# Design review: an antibody Fv against UniProt O27280

Target, the protein O27280 or a domain of it: MDSMNVPEVLEIKRIVEESESVKTFIFSWDFRREVRPGQFVMVWDFRDEKPMSVSLIDPVRSEIGISIRRVGEFTDRVHGLSEGDLLGIRGPYGRGFELMGRDILLVGGGIGMAPLAALADEATARGMRVDALVAARTADELLFLDRLEAAGVNISTCTDDGSCGFKGFAHERLLTLEENHDMAAVCGPEPMMFQVMRILDERDVPAQLSLERYMKCAVGICGQCCLDDTGFRVCAEGPVFWSQELSRVREFGRYRRDPAGRRVPW

Starting Fv: VH: QVQLVQSGAEVKKPGSSVKVSCKASGGTFRSYAISWVRQAPGQGLEWMGRIIPRFGRANYAQKFQGRVTITADKSTSTAYMELSSLRSEDTAVYYCARDDHYEGHFDPWGQGTAVTVSS VL: DIQMTQSPSSLSASVGDRVTITCRASQSISSYLSWYQQKPGKAPKLLIYAASSLQSGVPSRFSGSGSGTDFTLTITSLQPEDFATYYCQQSDDTPRTFGQGTKVEIK

Here is the predicted structure of the unmutated complex.
């Protein structure tokens, strides 16, 4: 076992409040440990450890940002921390997004925009044209809009309640957008990703989707992050998969598993 | 384009307080902060503090801690800066500015509010 | 507090001149540095952020460089509208602090 799999204790350098329920925690980072958009880290609050998306990758300033949605006891504790407080970080882990072509479509729902914001920065730095469809339940939950605009991203929004942009689901808005992208990257609620994947597949747009599963080891040993049917480990073979890889996975978009491993509907 | 529009000039006596308003025009408050910066006549720029209007959380430069209170009213898209126990050296132009959360630069700026403290 | 020291405090230049203003931080601020232009009676205007990124709408004759503790604002061909006071500002730490300013005057 490599000693590099123990958490490194890092000081929270800065906290950016992205919404009422989402904060980005910024840390100094030694980029000898390379980080790519779509990879994740395990965050340790000295009691529990959870996987979190990397949303900011800044090698010039030697900084990373990790965006965390408040959803339970662990994330409540982390959201209660201040600049100067400590967290353990191990990673990065997983397979990140691969960029191709000159025109990319990003489709993000809720916190799923976090890894896509990092990807948008890389894509724009390469001179790619970036379109983003940013989805949420309400306008107040749309993430990273100002940051994406500053990077030169062409933004479309949709909200379930119609409070900003298109009223409806991401896949419904997608049907009204241009079809001329070289690739797409998708991250968000799994039912949304399933519907978006179907549209992109019909359009022959190469698509990469980032999945979330329960994780314990993050290095592929414990099997807690496995997909049904294929045995793919989200922490090792993913979290980013090509749509072709997911087309054989019966589980995707149809059901999930709780921490006890029981099937529950979406 | 978002613009920041401040309240008008004020003349105050030493020992009193002043409250300056800063209203976002052409948009609403977002997740970015509003900072307050002052400039005494013929002098440079001095950061006083900031607030994140969405959450009502304010931070102050230590020099002003205890004398300045920065607040926001989300319903009216307005931030306020109140400076108490005024002295003649508090005579300055007071600016509000949008404070970028990631980069920390200021853009746009309000037009400024002249506050004169004289007996 | 991080102290920001600008040099020179003032300078005189002619239209068409190349002008260089420096800014030194009392500790490393990485690239968390911005430059502002201020004309009499007006609010400051953002020119450069992140040490070298040109703000939208700012003429390309303005450029910024540097990282760590030493930063430079350059105007490659001074125009009549560029006669103003210039400030640097760090955003690496709280409180945000400004340089004392550099007044650029017409010769």
């Amino acid at each position: 076992m490599d000693s590099m799999n123990v958490p490194e204790v890092l000081e929270i350098k800065r906290i950016v409040e992205e919404s009422e329920s989402v904060k980005t925690f910024i840390f100094s980072w030694d980029f000898r440990r390379e980080v790519r958009p779509g990879q994740f880290v395990m965050v340790w609050d000295f009691r529990d450890e959870k996987p979190m998306s990397v949303s900011l990758i800044d090698p010039v300033r030697s900084e990373i940002g990790i965006s965390i949605r408040r959803v339970g006891e662990f994330t409540d504790r982390v959201h209660g921390l201040s600049e100067g407080d400590l967290l353990g970080i191990r990673g990065p882990y997983g397979r990140g997004f691969e960029l191709m072509g000159r025109d990319i479509l990003l489709v993000g729902g809720g916190i799923g925009m976090a890894p896509l914001a990092a990807l948008a920065d890389e894509a724009t730095a390469r001179g790619m044209r970036v379109d983003a469809l940013v989805a949420a339940r309400t306008a107040d939950e749309l993430l990273f809009l100002d940051r994406l605009e500053a990077a030169g991203v062409n933004i479309s929004t949709c909200t379930d309640d119609g409070s900003c942009g298109f009223k409806g689901f991401a896949h419904e808005r997608l049907l009204t957008l241009e079809e001329n992208h070289d690739m797409a990257a998708v991250c968000g609620p799994e039912p949304m990703m399933f519907q978006v994947m179907r549209i992109l597949d019909e359009r022959d747009v190469p698509a990469q989707l980032s999945l979330e599963r329960y994780m314990k080891c993050a290095v592929g040993i414990c099997g807690q992050c496995c997909l049904d049917d294929t045995g793919f480990r989200v922490c090792a073979e993913g979290p980013v998969f090509w749509s072709q890889e997911l087309s054989r996975v019966r589980e995707f978009g149809r059901y999930r598993r709780d921490p006890a491993g029981r099937r529950v509907p979406w | 384009q978002v613009q920041l529009v401040q309240s008008g000039a004020e003349v105050k006596k030493p020992g009193s307080s002043v409250k300056v308003s800063c209203k976002a025009s052409g948009g609403t408050f977002r997740s970015y902060a509003i900072s307050w910066v002052r400039q005494a006549p013929g002098q440079g720029l001095e950061w006083m503090g900031r607030i994140i209007p969405r959450f009502g959380r304010a931070n102050y430069a230590q020099k002003f801690q205890g004398r300045v209170t920065i607040t926001a009213d989300k319903s009216t898209s307005t931030a306020y800066m109140e400076l108490s126990s005024l002295r003649s050296e508090d005579t300055a132009v007071y600016y509000c500015a949008r404070d970028d959360h990631y980069e920390g630069h200021f853009d746009p700026w309000g037009q400024g509010t002249a506050v004169t403290v004289s007996s | 507090d991080i102290q920001m020291t600008q040099s020179p405090s003032s300078l005189s230049a002619s239209v068409g001149d190349r002008v260089t203003i420096t800014c030194r931080a009392s500790q490393s601020i990485s690239s968390y540095l911005s430059w502002y232009q201020q004309k009499p009676g007006k609010a400051p205007k953002l020119l450069i952020y992140a040490a070298s990124s040109l703000q939208s709408g700012v003429p390309s004759r303005f450029s910024g460089s540097g990282s760590g503790t030493d930063f430079t604002l350059t105007i490659t061909s001074l125009q009549p509208e560029d006669f103003a006071t210039y400030y640097c500002q760090q955003s690496d730490d709280t409180p945000r602090t400004f340089g004392q300013g550099t007044k650029v005057e017409i010769k």

The site comprised a stretch from Lys13 to Glu20, a nonpolar patch of Val16, Ile26 and Leu56, the charged pair Arg61 and Glu63, and helices bearing Asp140, Asp146 and Arg147.

Binder residues carry the prefix H: (heavy) or L: (light) and are numbered sequentially along each chain; target residues have no prefix. All structures were predicted, and outcomes came from scoring their interfaces, not from measurement. The starting Fv could not be placed reliably on the target.

## 1. H:F55R/L:Y32R

This variant ranked as poorly as the start and was dropped. Exchanging aromatic rings in CDR-H2 and CDR-L1 for arginines still gave no dependable pose, leaving no contacts to interpret.

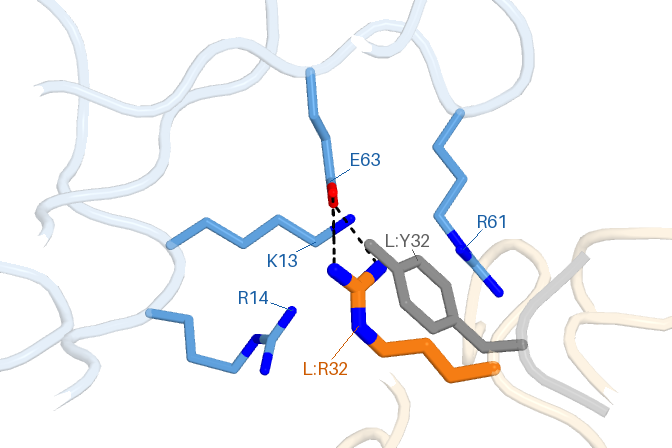
L:Y32R near Lys13, Arg14, Arg61 and Glu63, with the old side chain gray, the new one orange and target residues blue. These views use one predicted model apiece and draw its polar contacts as dashes; the discussion ignores those that don't recur across predictions.

## 2. H:A33V/H:H101Q

This pair ranked far higher and became the best design so far. In CDR-H3, H:Gln101 rested against Val16 and hydrogen-bonded to the Glu17 backbone, while H:Val33 made no consistent contact. An amide suits exposed strand backbone, but neither replacement was tested alone.

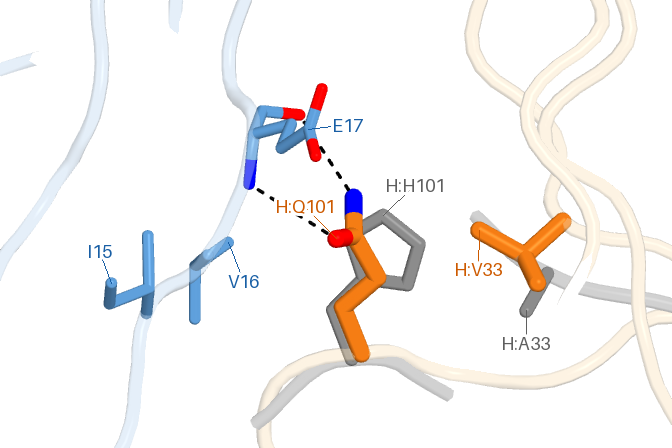
H:H101Q and H:A33V with Ile15, Val16 and Glu17.

## 3. H:V33G/L:Y32H

These replacements were predicted to strengthen binding and were kept. The smaller L:His32 retained the Glu63 hydrogen bond and Arg61 packing but no longer reached Arg14, and H:Gly33 stayed out of steady contact. Elsewhere, H:Arg30 gained salt bridges to Asp146 and Glu149, while L:Ser31 lost its bonds to Arg61. The source of the gain was unclear.

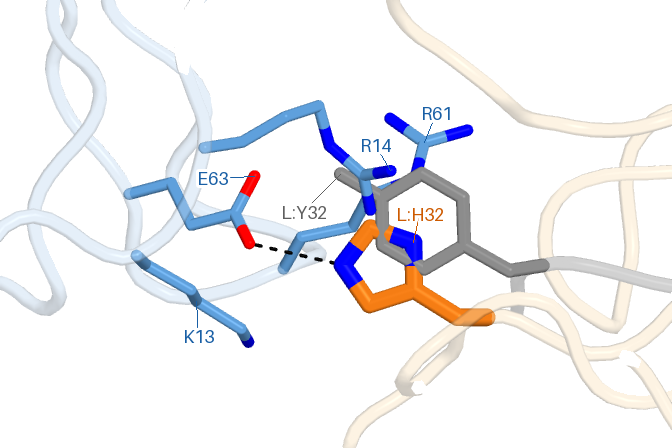
L:Y32H with Lys13, Arg14, Arg61 and Glu63.

## 4. H:R54V/L:H32Y

The variant ranked lower and was discarded. H:Arg54 had hydrogen-bonded to the backbone of Glu18 and Asp140, which a short, nonpolar valine side chain cannot do. The H:Arg30 salt bridges also disappeared. Since L:Tyr32 preserved the histidine's contacts, losing H:Arg54 seemed the likelier cause.

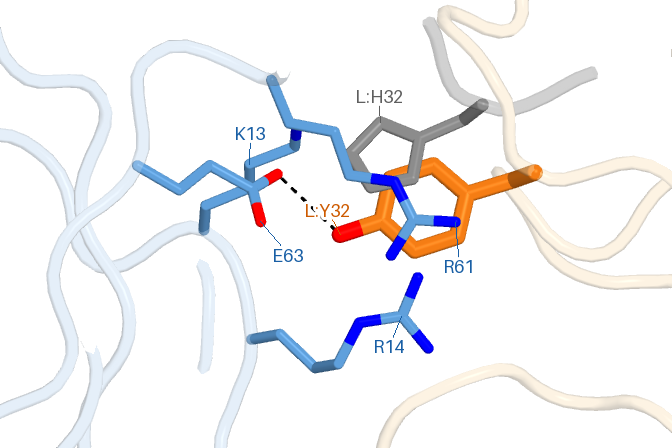
L:H32Y beside Lys13, Arg14, Arg61 and Glu63.

## 5. H:D100A/L:H32Y

This combination was slightly inferior by the score and was set aside. Neither H:Asp100 nor the alanine held a target contact. L:Tyr32 added packing against Glu63 and L:Ser31 bonded to Arg61 again, but H:Arg54 lost its bond to the Glu18 backbone, as did L:Ser30 to that of Arg61.

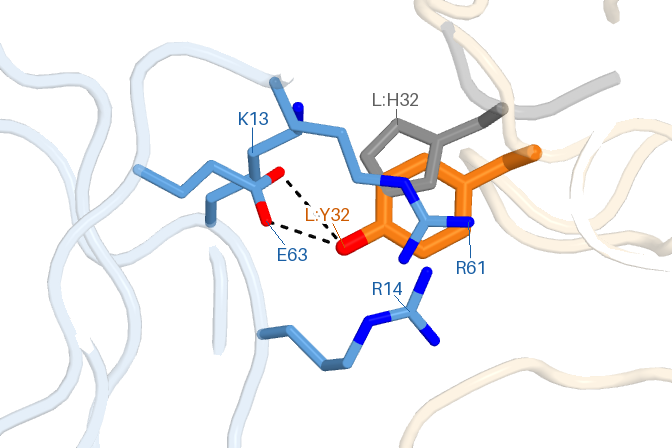
L:H32Y among Lys13, Arg14, Arg61 and Glu63.

## 6. H:D100V/L:H32Y

The pair was expected to reduce affinity and was not kept. H:Val100 also lacked steady contact, and L:Tyr32 behaved as in variant 5. L:Ser30 again lost its bond to Arg61, yet H:Arg54 and H:Gln101 gained contacts. The interface did not clearly explain the decline; H:Asp100 may have helped shape CDR-H3.

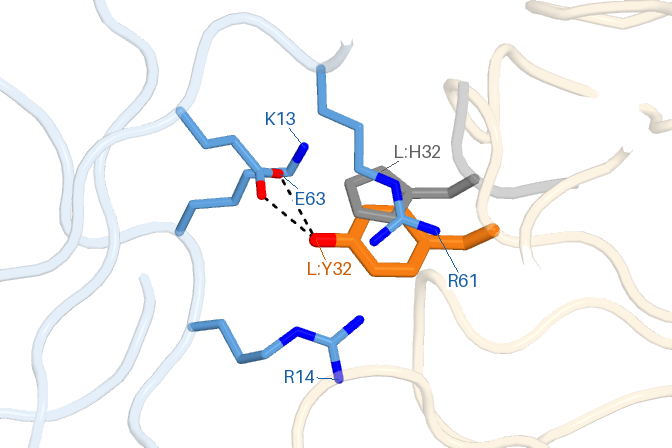
L:H32Y shown with Lys13, Arg14, Arg61 and Glu63.

## 7. L:S31Y/L:H32Y

This variant ranked slightly better and became the best design so far. L:Tyr31 traded serine's hydrogen bond to the Val60 backbone for packing against Val60 and Arg61. L:Tyr32 lay against Arg14, Arg61 and Glu63, still bonding to the last. Broader packing perhaps just outweighed the loss of the bond from L:Ser30 to Arg61.

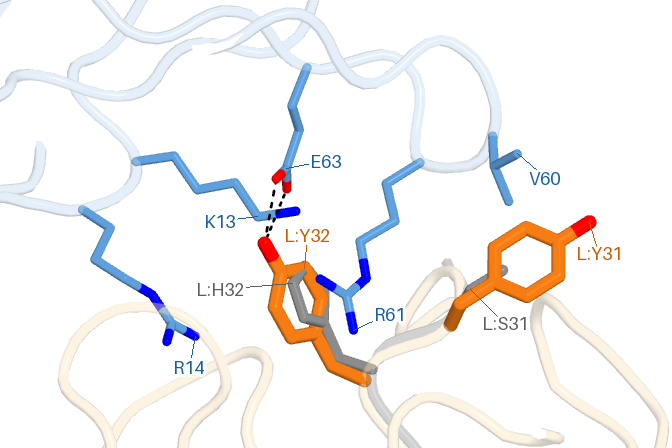
L:S31Y and L:H32Y with Lys13, Arg14, Val60, Arg61 and Glu63.

## 8. H:F55H/H:Y102V

These replacements ranked far worse and were rejected. No reliable pose remained. H:Phe55 had covered Glu17, Ser19 and Glu20, while H:Tyr102 had nestled among Val16, Ile26, Leu56 and Arg147, hydrogen-bonding to Glu18 and Arg147. Valine offers neither the ring nor the hydroxyl, which probably mattered most, although the histidine may have contributed.

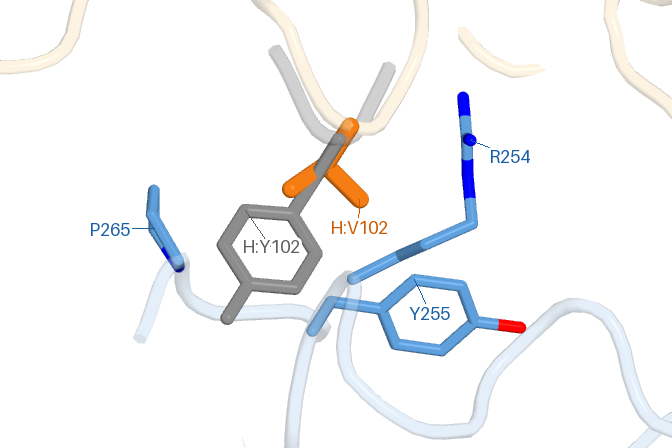
H:Y102V near Arg254, Tyr255 and Pro265, with the earlier binder superimposed on the new pose.

## 9. H:R30G/L:Y31S

The variant was superior by the score and was carried forward. H:Gly30 only grazed Asp146, giving up the salt bridges to Asp146 and Glu149. The restored L:Ser31 exchanged ring packing for hydrogen bonds to Arg61 through its side chain and backbone. The bridges were apparently dispensable, as surface ion pairs competing with water often are.

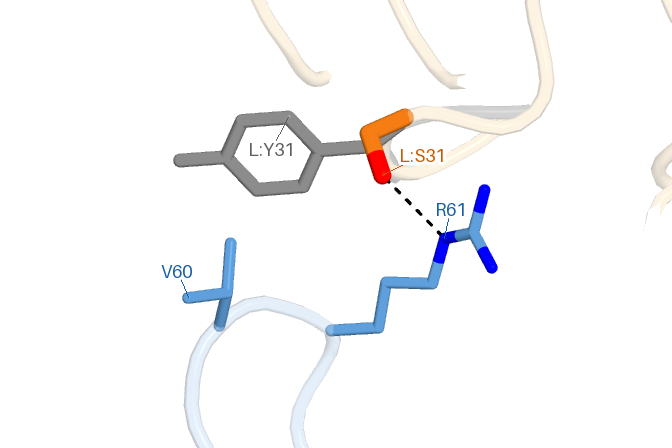
L:Y31S beside Val60 and Arg61.

## 10. H:G30R/H:D100Y

This pair was predicted to weaken binding greatly and was dropped. H:Arg30 now paired with Asp140 and H:Tyr100 reached Ala150, but H:Ser31 and H:Tyr32 lost hold of Asp146. The bulky tyrosine may have displaced CDR-H1, a cost that new H:Arg54 contacts did not offset.

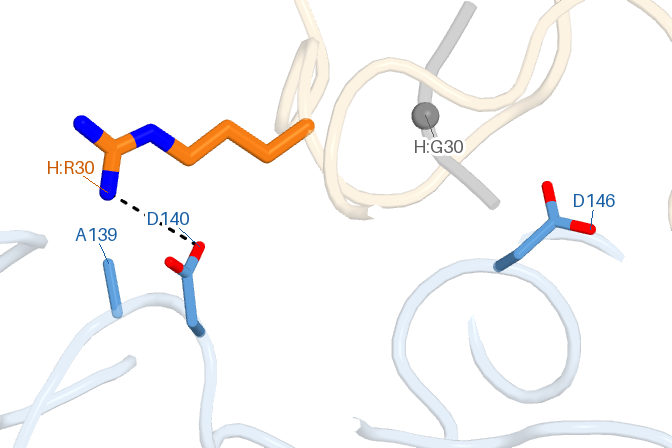
H:G30R with Ala139, Asp140 and Asp146.

## 11. H:G30R/H:N59R

The variant ranked about level with the best design so far, which stayed in place. H:Arg30 regained its bridges to Asp146 and Glu149, and H:Arg59 formed one with Glu83, where asparagine had made no lasting contact. The added charge pairing brought no net predicted benefit.

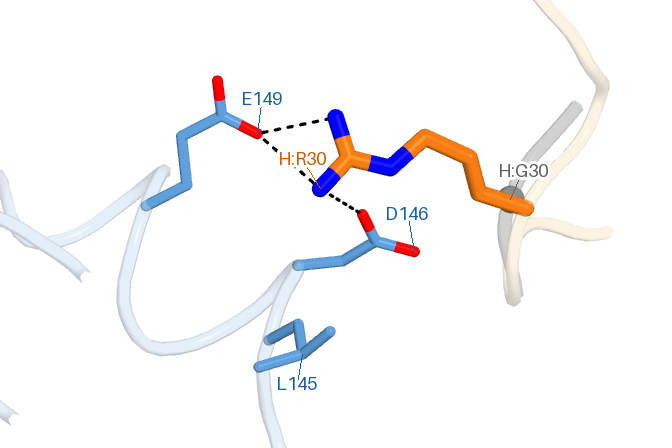
H:G30R near Leu145, Asp146 and Glu149.

## 12. H:G30R/L:Y32W

This combination ranked far lower and was rejected. L:Trp32 touched the same residues as tyrosine but lacked its hydrogen bonds to Arg14 and Glu63. The bonds from L:Ser31 to Arg61 and from the L:Asp92 backbone to Arg14 also vanished. H:Arg30 made the same contacts as in variant 11, pointing to the larger ring as the probable cause.

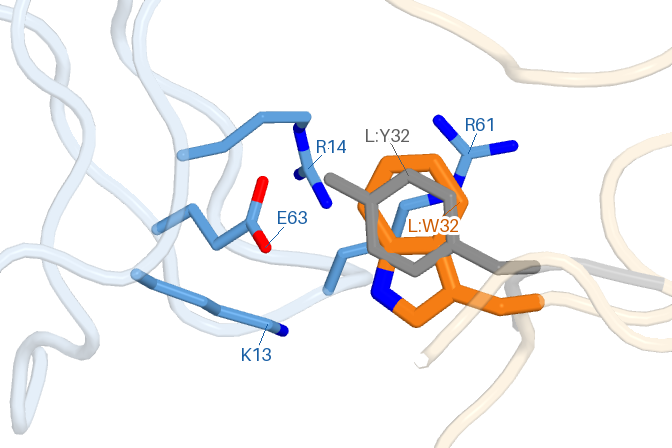
L:Y32W with Lys13, Arg14, Arg61 and Glu63.

## 13. H:G30R/L:S30N/L:S31N

Predicted binding was essentially unchanged, and the variant was not adopted. L:Asn30 leaned on Arg61, which serine had only brushed, and bonded to the Val60 backbone. L:Asn31 kept a side-chain bond to Arg61 but lost the backbone one. The H:Arg30 bridges returned and L:Asp92 lost its backbone bond to Arg14, so gains and losses may have cancelled.

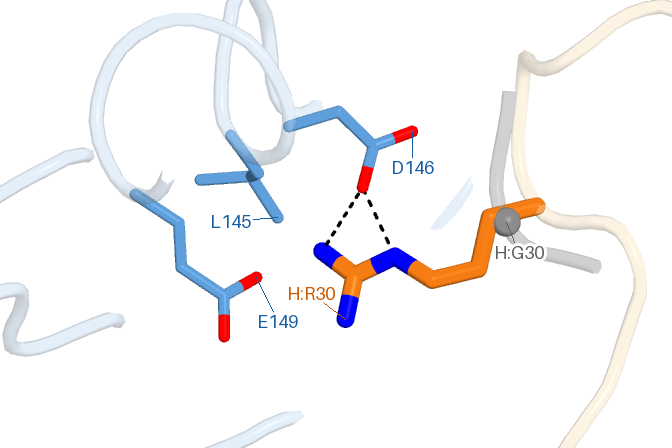
H:G30R beside Leu145, Asp146 and Glu149.

## 14. H:F55T/H:H105N/L:S30N

These replacements were expected to enhance affinity and were kept. H:Thr55 exchanged phenylalanine's broad packing for hydrogen-bonded contact with Glu17. Its smaller size possibly made room for H:Arg54, which gained bonds to the backbone of Glu18 and Ala139. L:Asn30 lay against Arg61 and bonded to its backbone, while H:Asn105 had no steady contact. Their individual contributions were not separated.

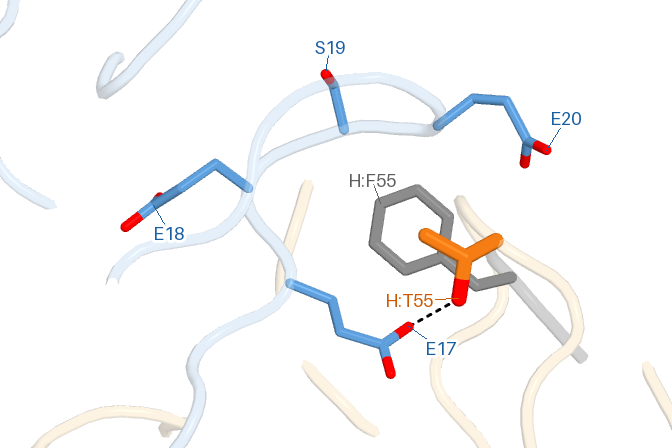
H:F55T with Glu17, Glu18, Ser19 and Glu20.

## The resulting design and what the predictions favored

Variant 14 was the overall best, ranking far above the start with a confidently predicted interface. It carried H:R30G/H:A33G/H:F55T/H:H101Q/H:H105N/L:S30N.

Final Fv: VH: QVQLVQSGAEVKKPGSSVKVSCKASGGTFGSYGISWVRQAPGQGLEWMGRIIPRTGRANYAQKFQGRVTITADKSTSTAYMELSSLRSEDTAVYYCARDDQYEGNFDPWGQGTAVTVSS VL: DIQMTQSPSSLSASVGDRVTITCRASQSINSYLSWYQQKPGKAPKLLIYAASSLQSGVPSRFSGSGSGTDFTLTITSLQPEDFATYYCQQSDDTPRTFGQGTKVEIK

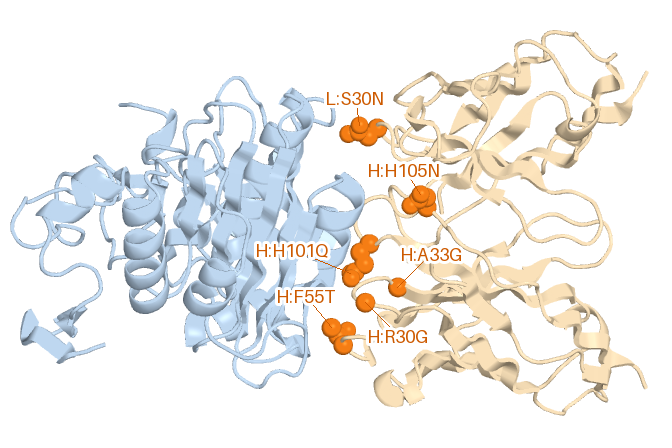
The whole final complex, with the target pale blue, the binder pale orange and side chains that differ from the start as orange spheres.

The predictions favored tyrosines that both packed and hydrogen-bonded: H:Tyr102 on the nonpolar patch, and L:Tyr32 among Arg14, Arg61 and Glu63, where histidine was also workable. They favored long hydrogen-bond donors, H:Arg54 and H:Gln101, reaching target backbone. Small polar residues suited the surroundings, with H:Thr55 at Glu17, H:Ser31 at Asp146, and L:Asn30 and L:Ser31 at Arg61. Salt bridges from H:Arg57, H:Glu103 and L:Asp92 completed the interface but were never varied.

Extra arginines at H:30 and H:59 offered no evident gain. The changes to avoid, each inferred from combined replacements, were valine at H:54 or H:102, tryptophan at L:32, and nonpolar or aromatic substitutes for H:Asp100, even though that aspartate held no steady contact with the target.